# Tuning an antibody against a DUF5615 protein

The target, a DUF5615 domain-containing protein from Hymenobacteraceae: MKVICDVHIPLRLVTYFNKQGVHAEHVNNLPDKYFTTDKVISEYADKNDLVVITKDIDFRNSYYIKNSPKKLIRICLGNLSTTEIITIINTHILFLIDIYQKFISFYIEVEREKILVLSS

The starting antibody Fv: VH: QVQLVQSGAEVKKPGASVKVSCKASGYTFTDHWIHWVRQAPGQGLEWIGEFYPDDGETNYNEKFKSKATMTVDTSTNTAYMELSSLRSEDTAVYYCASAVKLPGGKIFTYWGQGTLVTVSS VL: DIQMTQSPSSLSASVGDRVTITCSASSSISRVYWYQQKPGKAPKLLIYDTSNLQSGVPSRFSGSGSGTDYTFTISSLQPEDIATYYCQQSSPDTVTFGQGTKVEIK

A model of the two together, with the target as the first chain:
């Protein structure tokens, strides 16, 4: 699985993904860094088969309206610590990898008690 | 292809220390967790801890924090585990293990052959 | 920490019998891994992510379960299946094994 994390995603989660064998990039690795627009992030992700990891509802709206990004995970965990977020992601990591391998397009929400596949 | 080759058997007296090695080949050593697991004679498997060679991150089983010290040498693709203040109950086979071909980092797909450490007076 | 309890501790069965081993976690977990260990050998991964067979593992082996209760099954016991079997769970910073189940032929 390959992912790109937007500016609001903790760098510790990017490190966690890489240590699980998931290729993980952060938007700050792009030329415009934290100024990179949602459109540019989505286009880059689609071109390179990356899942966009975000907290931002605007990516969900773009997924449904513009069919981009094709692969989207939205973290809906509110004020949890980075450690708590990593624990919840770790619970579902193998499932997320399986979805990535099986589908060319999907939208997933990660909640405290469950993971929701809302489109695939 | 992927191999984990461990150092030979050791016989030690109580109070001594021992350093077990695990040489990895067939994969990028720095990109994967290396784990240590012990098995006392006739007993089950116990996880000792894990080491990430690229940045030195470690997680220890609390039971072994004062007993075991994990290190690596990335120039030789070799992991080490040192056991201190040996007691007779430290007599066990010690394994290294890795999840090289499976994601998740804690799936033990490859195992070393084991190193018997015997502690006797 | 999460404790893993296997049942039974040992069993003896005939060739062709269905063998079932259970693994119970002290609190809810996401997945279990199953290992086979023959005397004098390192453990061998049979089942990952609760129910997925590792490459080269015979289809007579299966796994299932969720929450706190997990099951490993050998549908038709063969002579080469004499071994000790271990369940394993993991969290982001910890690994726990069950105590093992020794399987023998009558």
């Amino acid at each position: 699985m390959k992912v790109i994390c937007d500016v609001h995603i903790p760098l510790r989660l990017v490190t966690y993904f890489n240590k699980q064998g998931v290729h993980a990039e952060h938007v700050n690795n792009l030329p415009d860094k934290y100024f990179t627009t949602d459109k540019v992030i989505s286009e880059y992700a689609d071109k390179n088969d990356l899942v966009v990891i975000t907290k931002d509802i605007d990516f969900r709206n773009s997924y449904y309206i513009k069919n981009s990004p094709k692969k989207l995970i939205r973290i809906c965990l509110g004020n949890l610590s980075t450690t708590e977020i990593i624990t919840i992601i770790n619970t579902h990591i193998l499932f997320l990898i399986d979805i990535y391998q099986k589908f060319i397009s999907f939208y997933i929400e990660v909640e405290r008690e469950k993971i929701l596949v809302l489109s695939s | 292809q992927v191999q984990l080759v461990q150092s030979g058997a050791e016989v030690k007296k109580p109070g001594a220390s021992v350093k077990v090695s695990c040489k990895a080949s067939g994969y990028t050593f720095t990109d994967h967790w290396i784990h240590w697991v012990r098995q006392a004679p006739g007993q089950g498997l116990e996880w000792i801890g894990e080491f990430y060679p690229d940045d030195g991150e470690t997680n220890y089983n609390e039971k072994f924090k004062s007993k075991a010290t994990m290190t690596v040498d990335t120039s030789t693709n070799t992991a080490y585990m040192e056991l201190s203040s040996l007691r007779s109950e430290d007599t066990a086979v010690y394994y290294c293990a890795s999840a090289v071909k499976l994601p998740g980092g804690k799936i033990f797909t490859y195992w070393g052959q084991g190193t018997l450490v015997t502690v006797s007076s | 920490d999460i404790q893993m309890t296997q049942s039974p501790s040992s069993l003896s069965a005939s060739v062709g019998d269905r063998v079932t081993i259970t693994c119970s976690a002290s609190s809810s977990i996401s997945r279990v891994y199953w290992y086979q260990q023959k005397p004098g050998k390192a453990p061998k991964l049979l089942i990952y992510d609760t129910s997925n067979l590792q490459s080269g593992v015979p289809s007579r082996f299966s796994g299932s379960g969720s929450g706190t209760d997990y099951t490993f099954t050998i549908s038709s016991l063969q002579p080469e299946d004499i071994a000790t079997y271990y369940c394993q769970q993991s969290s982001p910073d910890t690994v726990t094994f069950g105590q093992g189940t020794k399987v023998e032929i009558k």

HC and LC mark the antibody's heavy and light chains, each numbered sequentially. Residues without either prefix belong to the target. Every structure and binding verdict here is computed, not measured.

The site is largely helical. HC Trp33, Tyr52, Asp55 and Glu57 surround the target's Lys19, while the light chain meets Asn90, Thr91 and Leu94, and HC Pro103 rests on Ile97. The starting antibody is our first lead.

## 1. HC Glu57

HC Glu57 forms a salt bridge with Lys19. With tyrosine in its place, which is predicted to bind more strongly, this design or the current lead?

The lead, by far. The variant cannot be placed reliably, probably because a bulky, neutral ring cannot supply the charge that pairs with lysine.

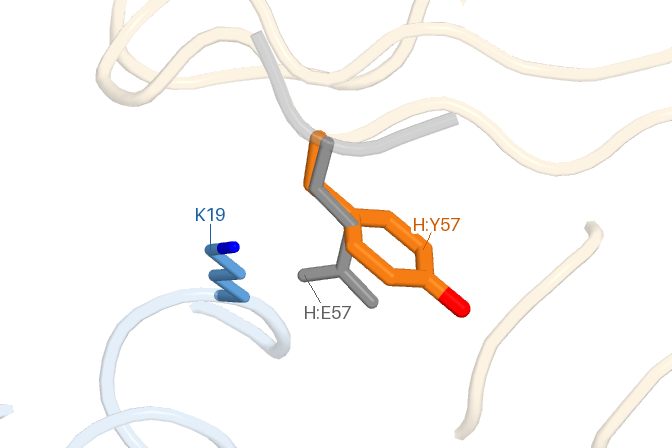
Tyrosine (orange) in place of HC Glu57 (gray), overlaid on the lead's pose near the target's Lys19 (blue). In every panel, a dashed line is a polar contact in that particular model; a bond that most other predictions lack is treated as absent in the text.

## 2. HC Tyr52

HC Tyr52 lies against Lys19. Is asparagine tolerated here without loss of predicted affinity?

No, much is lost, and the binding position becomes uncertain. An aromatic ring can cradle lysine's long side chain, which a small amide probably cannot.

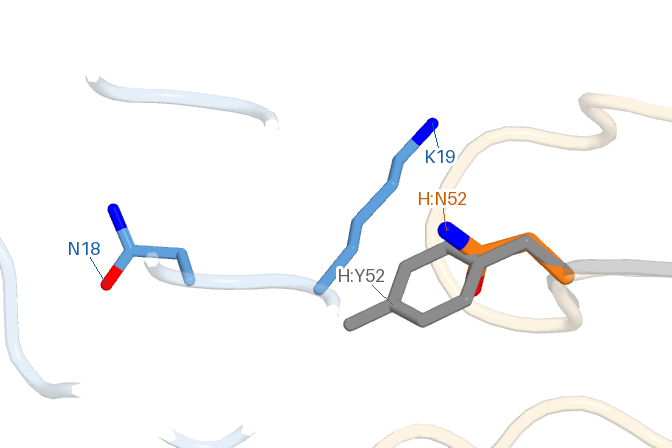
Asparagine in place of HC Tyr52, overlaid near Asn18 and Lys19.

## 3. HC Glu57, LC Tyr33 and LC Asp49

This design puts tyrosine in place of HC Glu57, serine in place of LC Tyr33 and threonine in place of LC Asp49. Glu57 pairs with Lys19, Tyr33 has no consistent contact, and Asp49 touches Leu94. Could this cost the antibody some modeled grip?

Yes, it loosens greatly, leaving no trustworthy arrangement. The tyrosine was already costly alone, so the LC replacements cannot be judged.

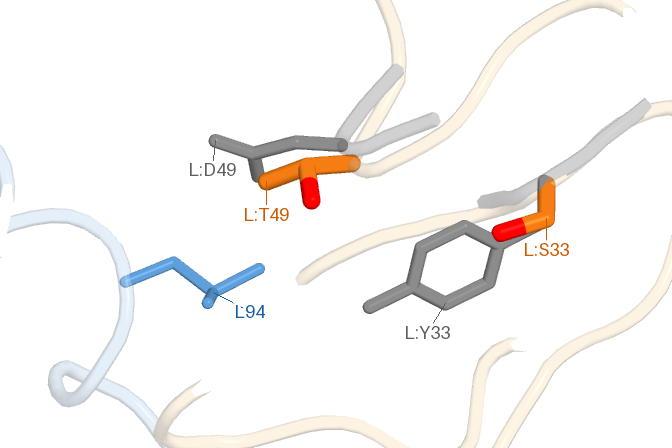
Threonine in place of LC Asp49 and serine in place of LC Tyr33, overlaid with Leu94 shown.

## 4. LC Pro92

LC Pro92, in the third binding loop (CDR-L3), sits against Asn90. Does serine in its place sacrifice predicted strength?

Yes, plainly, and the complex is no longer well defined. Proline's ring may both stiffen the loop and provide a contact surface.

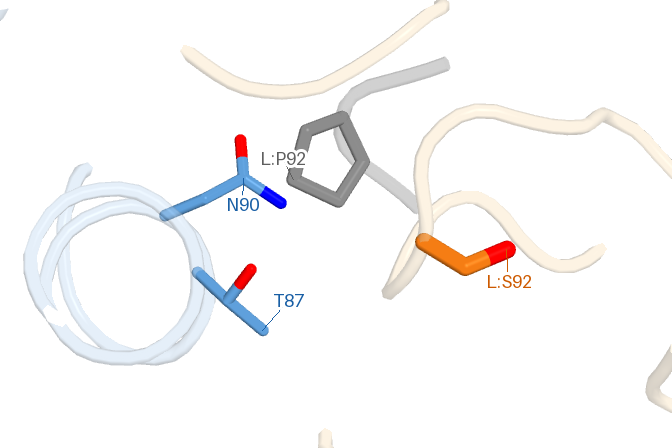
Serine in place of LC Pro92, overlaid near Thr87 and Asn90.

## 5. HC Asp55, HC Glu57 and LC Tyr33

Now serine replaces HC Asp55, aspartate replaces HC Glu57 and tryptophan replaces LC Tyr33. Both acids pair with Lys19, while the tyrosine makes no lasting contact. Is predicted binding better, worse or the same?

Far worse, with no convincing placement. Removing a charge beside Lys19 is a plausible cause, but the three effects cannot be separated.

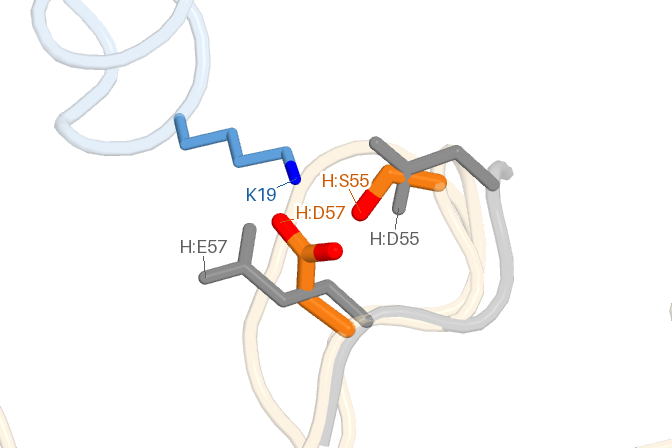
Serine in place of HC Asp55 and aspartate in place of HC Glu57, overlaid near Lys19.

## 6. LC Pro92

Glycine takes the place of LC Pro92, the neighbor of Asn90. Which should bind more strongly, this design or the current lead?

The lead is predicted to be much stronger, and the variant's position is unresolved. Glycine offers even less surface and more flexibility than serine, which may explain the larger loss.

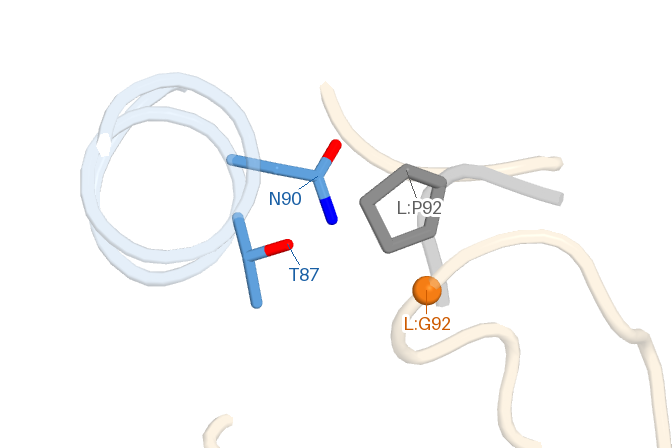
Glycine in place of LC Pro92, overlaid near Thr87 and Asn90.

## 7. HC Tyr52, LC Ser30 and LC Asp49

Glutamine replaces HC Tyr52, threonine replaces LC Ser30 and valine replaces LC Asp49. The originals touch Lys19, Thr91 and Leu94, respectively. Is the set tolerated without loss of computed affinity?

No, affinity falls steeply and no dependable complex emerges. Losing the aromatic ring echoes design 2, though the LC replacements may contribute.

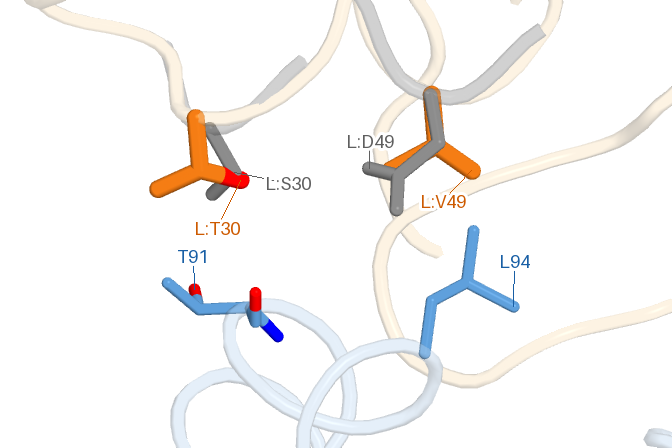
Valine in place of LC Asp49 and threonine in place of LC Ser30, overlaid near Thr91 and Leu94.

## 8. HC Phe108

HC Phe108, in CDR-H3, has no regular contact with the target. Could isoleucine in its place cost some predicted grip?

No, the grip tightens, and this becomes the current lead. Isoleucine stays off the target too, but HC Gly105 and Lys106 gain backbone hydrogen bonds with Gln20. HC Pro103 eases off Ile97, and LC Arg31 loses its bond to Thr91's backbone. The smaller, branched side chain may let the loop settle differently.

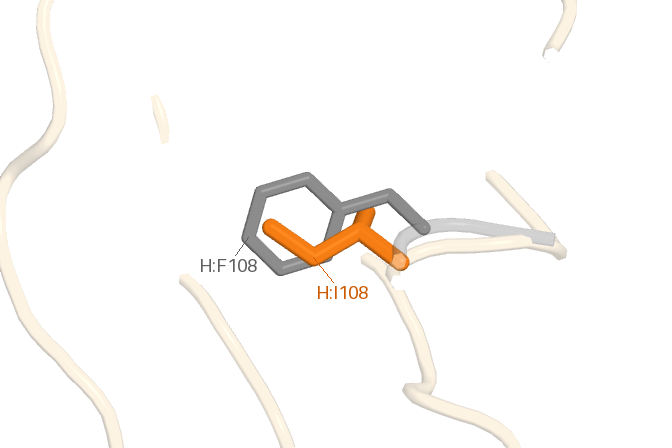
Isoleucine in place of HC Phe108, overlaid on the variant's pose, with no target residue close enough to draw.

## 9. HC Pro103

HC Pro103 now only grazes Gln20, Gly21, Leu94 and Ile97. Does asparagine in its place sacrifice modeled strength?

Yes, strength drops and the placement becomes doubtful. Such light contacts explain little, but proline may support the loop's present shape.

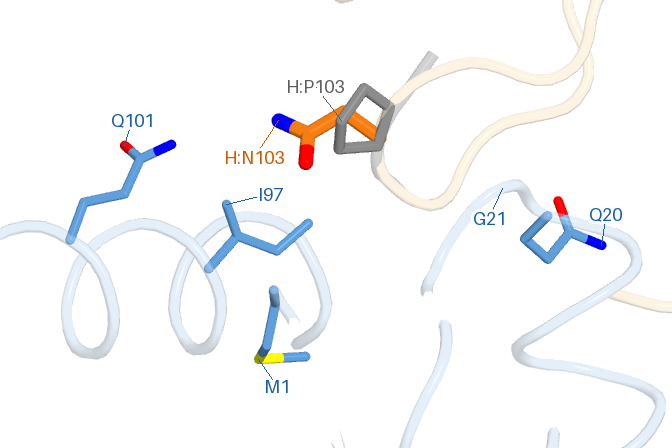
Asparagine in place of HC Pro103, with Met1, Gln20, Gly21, Ile97 and Gln101.

## 10. LC Arg31

LC Arg31 hydrogen-bonds to Asn90's backbone and leans on Leu94. With leucine in its place, is predicted binding better, worse or the same?

Much worse, without a credible binding position. Leucine might suit Leu94, but its side chain cannot donate the hydrogen bond, which likely matters here.

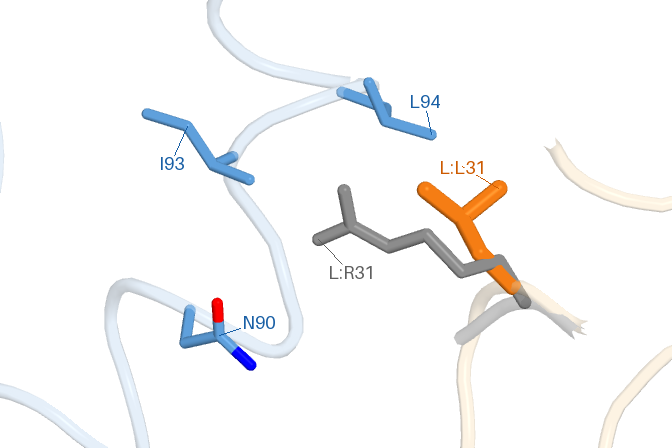
Leucine in place of LC Arg31, overlaid near Asn90, Ile93 and Leu94.

## 11. HC Gly105

HC Gly105 shares a backbone hydrogen bond with Gln20. With proline in its place, how does the design rank against the current lead?

The lead is predicted to bind far more strongly, and the variant has no clear placement. Proline lacks a backbone NH and restricts bending, either of which could disrupt this contact.

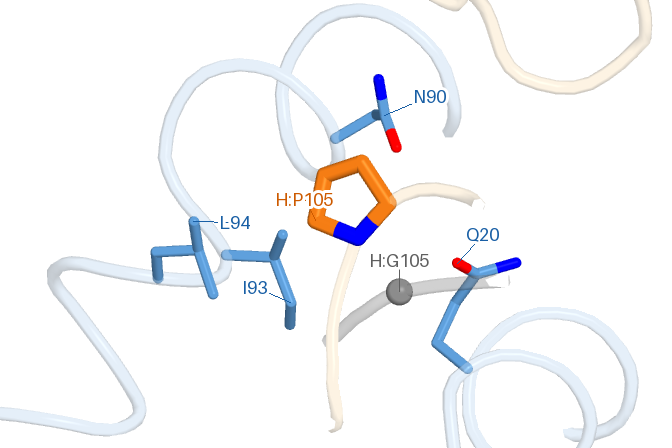
Proline in place of HC Gly105, with Gln20, Asn90, Ile93 and Leu94.

## 12. HC Leu102

HC Leu102 brushes Gln20 and Gly21. Is asparagine tolerated here without loss of expected affinity?

Yes, predicted affinity even improves, making this the current lead. Asparagine only skims Gln20, so the contacts do not explain the gain.

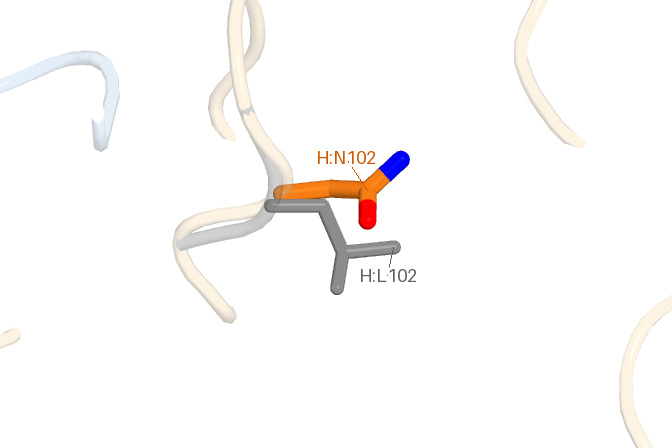
Asparagine in place of HC Leu102, with no target residue close enough to draw.

## 13. HC Pro103, HC Lys106 and LC Ser91

Asparagine replaces HC Pro103, serine replaces HC Lys106 and glycine replaces LC Ser91. Pro103 lightly meets Gln20, Gly21, Leu94 and Ile97, Lys106 has a backbone hydrogen bond with Gln20, and Ser91 grazes Asn90. Could this loosen the modeled grip?

No, it tightens, and all three replacements enter the current lead. The antibody shifts position. HC Asn103 hydrogen-bonds to the backbones of Met1, Gln20 and Gly21 and rests against Ile97. HC Ser106 has no stable contact, and LC Gly91 just reaches Leu94.

HC Trp33 gains a hydrogen bond to Lys19's backbone, and LC Pro92's backbone gains one to Gln20. HC Lys101 moves from Lys19 and Gly21 to Gln20, while HC Gly105 loses its bond.

Asn103 was unfavorable in design 9, so its value seems to depend on the accompanying replacements or on HC Asn102. No single one can take the credit.

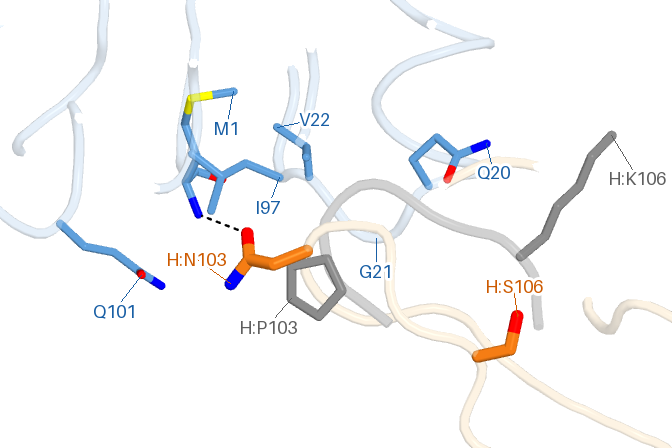
Asparagine in place of HC Pro103 and serine in place of HC Lys106, with Met1, Gln20, Gly21, Val22, Ile97 and Gln101.

## 14. HC Glu57

HC Glu57 both lies against Lys19 and forms a salt bridge with it. Does aspartate in its place sacrifice predicted strength?

No, strength is about the same, and the lead keeps glutamate. The shorter acid retains the salt bridge without the close packing, suggesting that charge matters more than length.

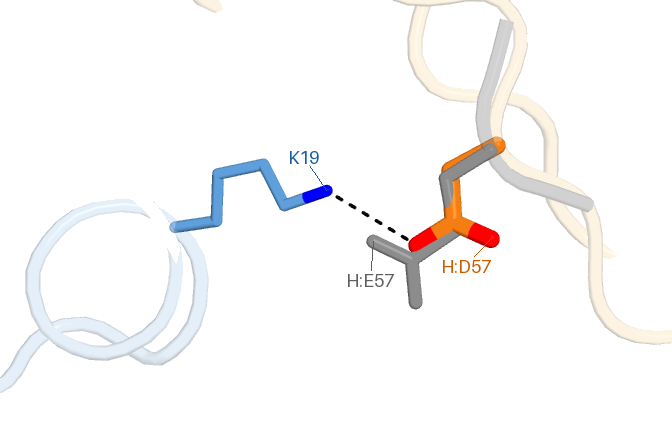
Aspartate in place of HC Glu57, beside Lys19.

## 15. LC Ile29

LC Ile29 makes no sustained contact with the target. With valine in its place, is computed binding better, worse or the same?

About the same, so the lead stands. Valine also stays clear of the target, and this small change probably preserves the loop's packing.

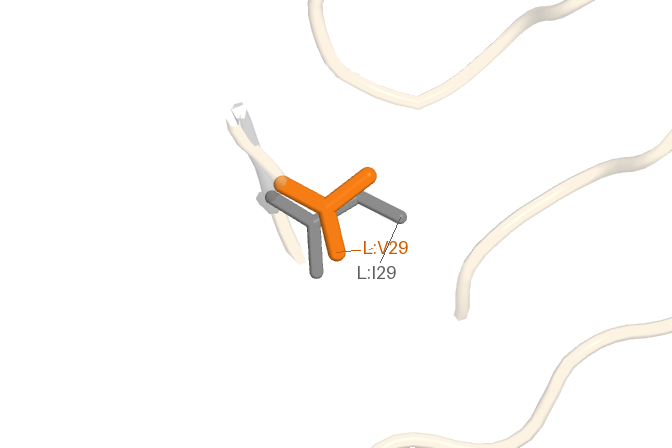
Valine in place of LC Ile29, with no target residue close enough to draw.

## What the target wants

The best design overall is design 13: VH: QVQLVQSGAEVKKPGASVKVSCKASGYTFTDHWIHWVRQAPGQGLEWIGEFYPDDGETNYNEKFKSKATMTVDTSTNTAYMELSSLRSEDTAVYYCASAVKNNGGSIITYWGQGTLVTVSS VL: DIQMTQSPSSLSASVGDRVTITCSASSSISRVYWYQQKPGKAPKLLIYDTSNLQSGVPSRFSGSGSGTDYTFTISSLQPEDIATYYCQQSGPDTVTFGQGTKVEIK

It carries HC Asn102, Asn103, Ser106 and Ile108, plus LC Gly91. It is predicted to bind far better than the start, with moderate confidence in its interface.

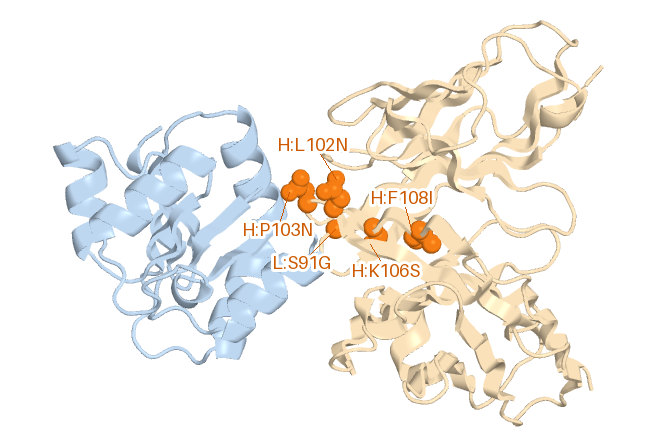
The final complex, with the target pale blue, the antibody pale orange and the changed side chains as orange spheres.

The predictions favor enclosing Lys19 with aromatic rings at HC 33 and 52 and acids at HC 55 and 57, where position 57 accepts either acid. They also favor a CDR-H3 that hydrogen-bonds to the target's backbone, with HC Asn103 reaching Met1, Gln20 and Gly21, and HC Gly104 reaching Gln20. Isoleucine at HC 108 and asparagine at HC 102 appear to help indirectly.

On the light chain, Pro92 covers Asn90, Ile93 and Leu94, while Asp93 hydrogen-bonds to Asn90. LC Arg31 mattered before the antibody shifted, though it is not among the final main contacts.

The predictions argue against removing rings or charges around Lys19, serine or glycine at LC 92, leucine at LC 31, proline at HC 105, and asparagine at HC 103 without its accompanying replacements.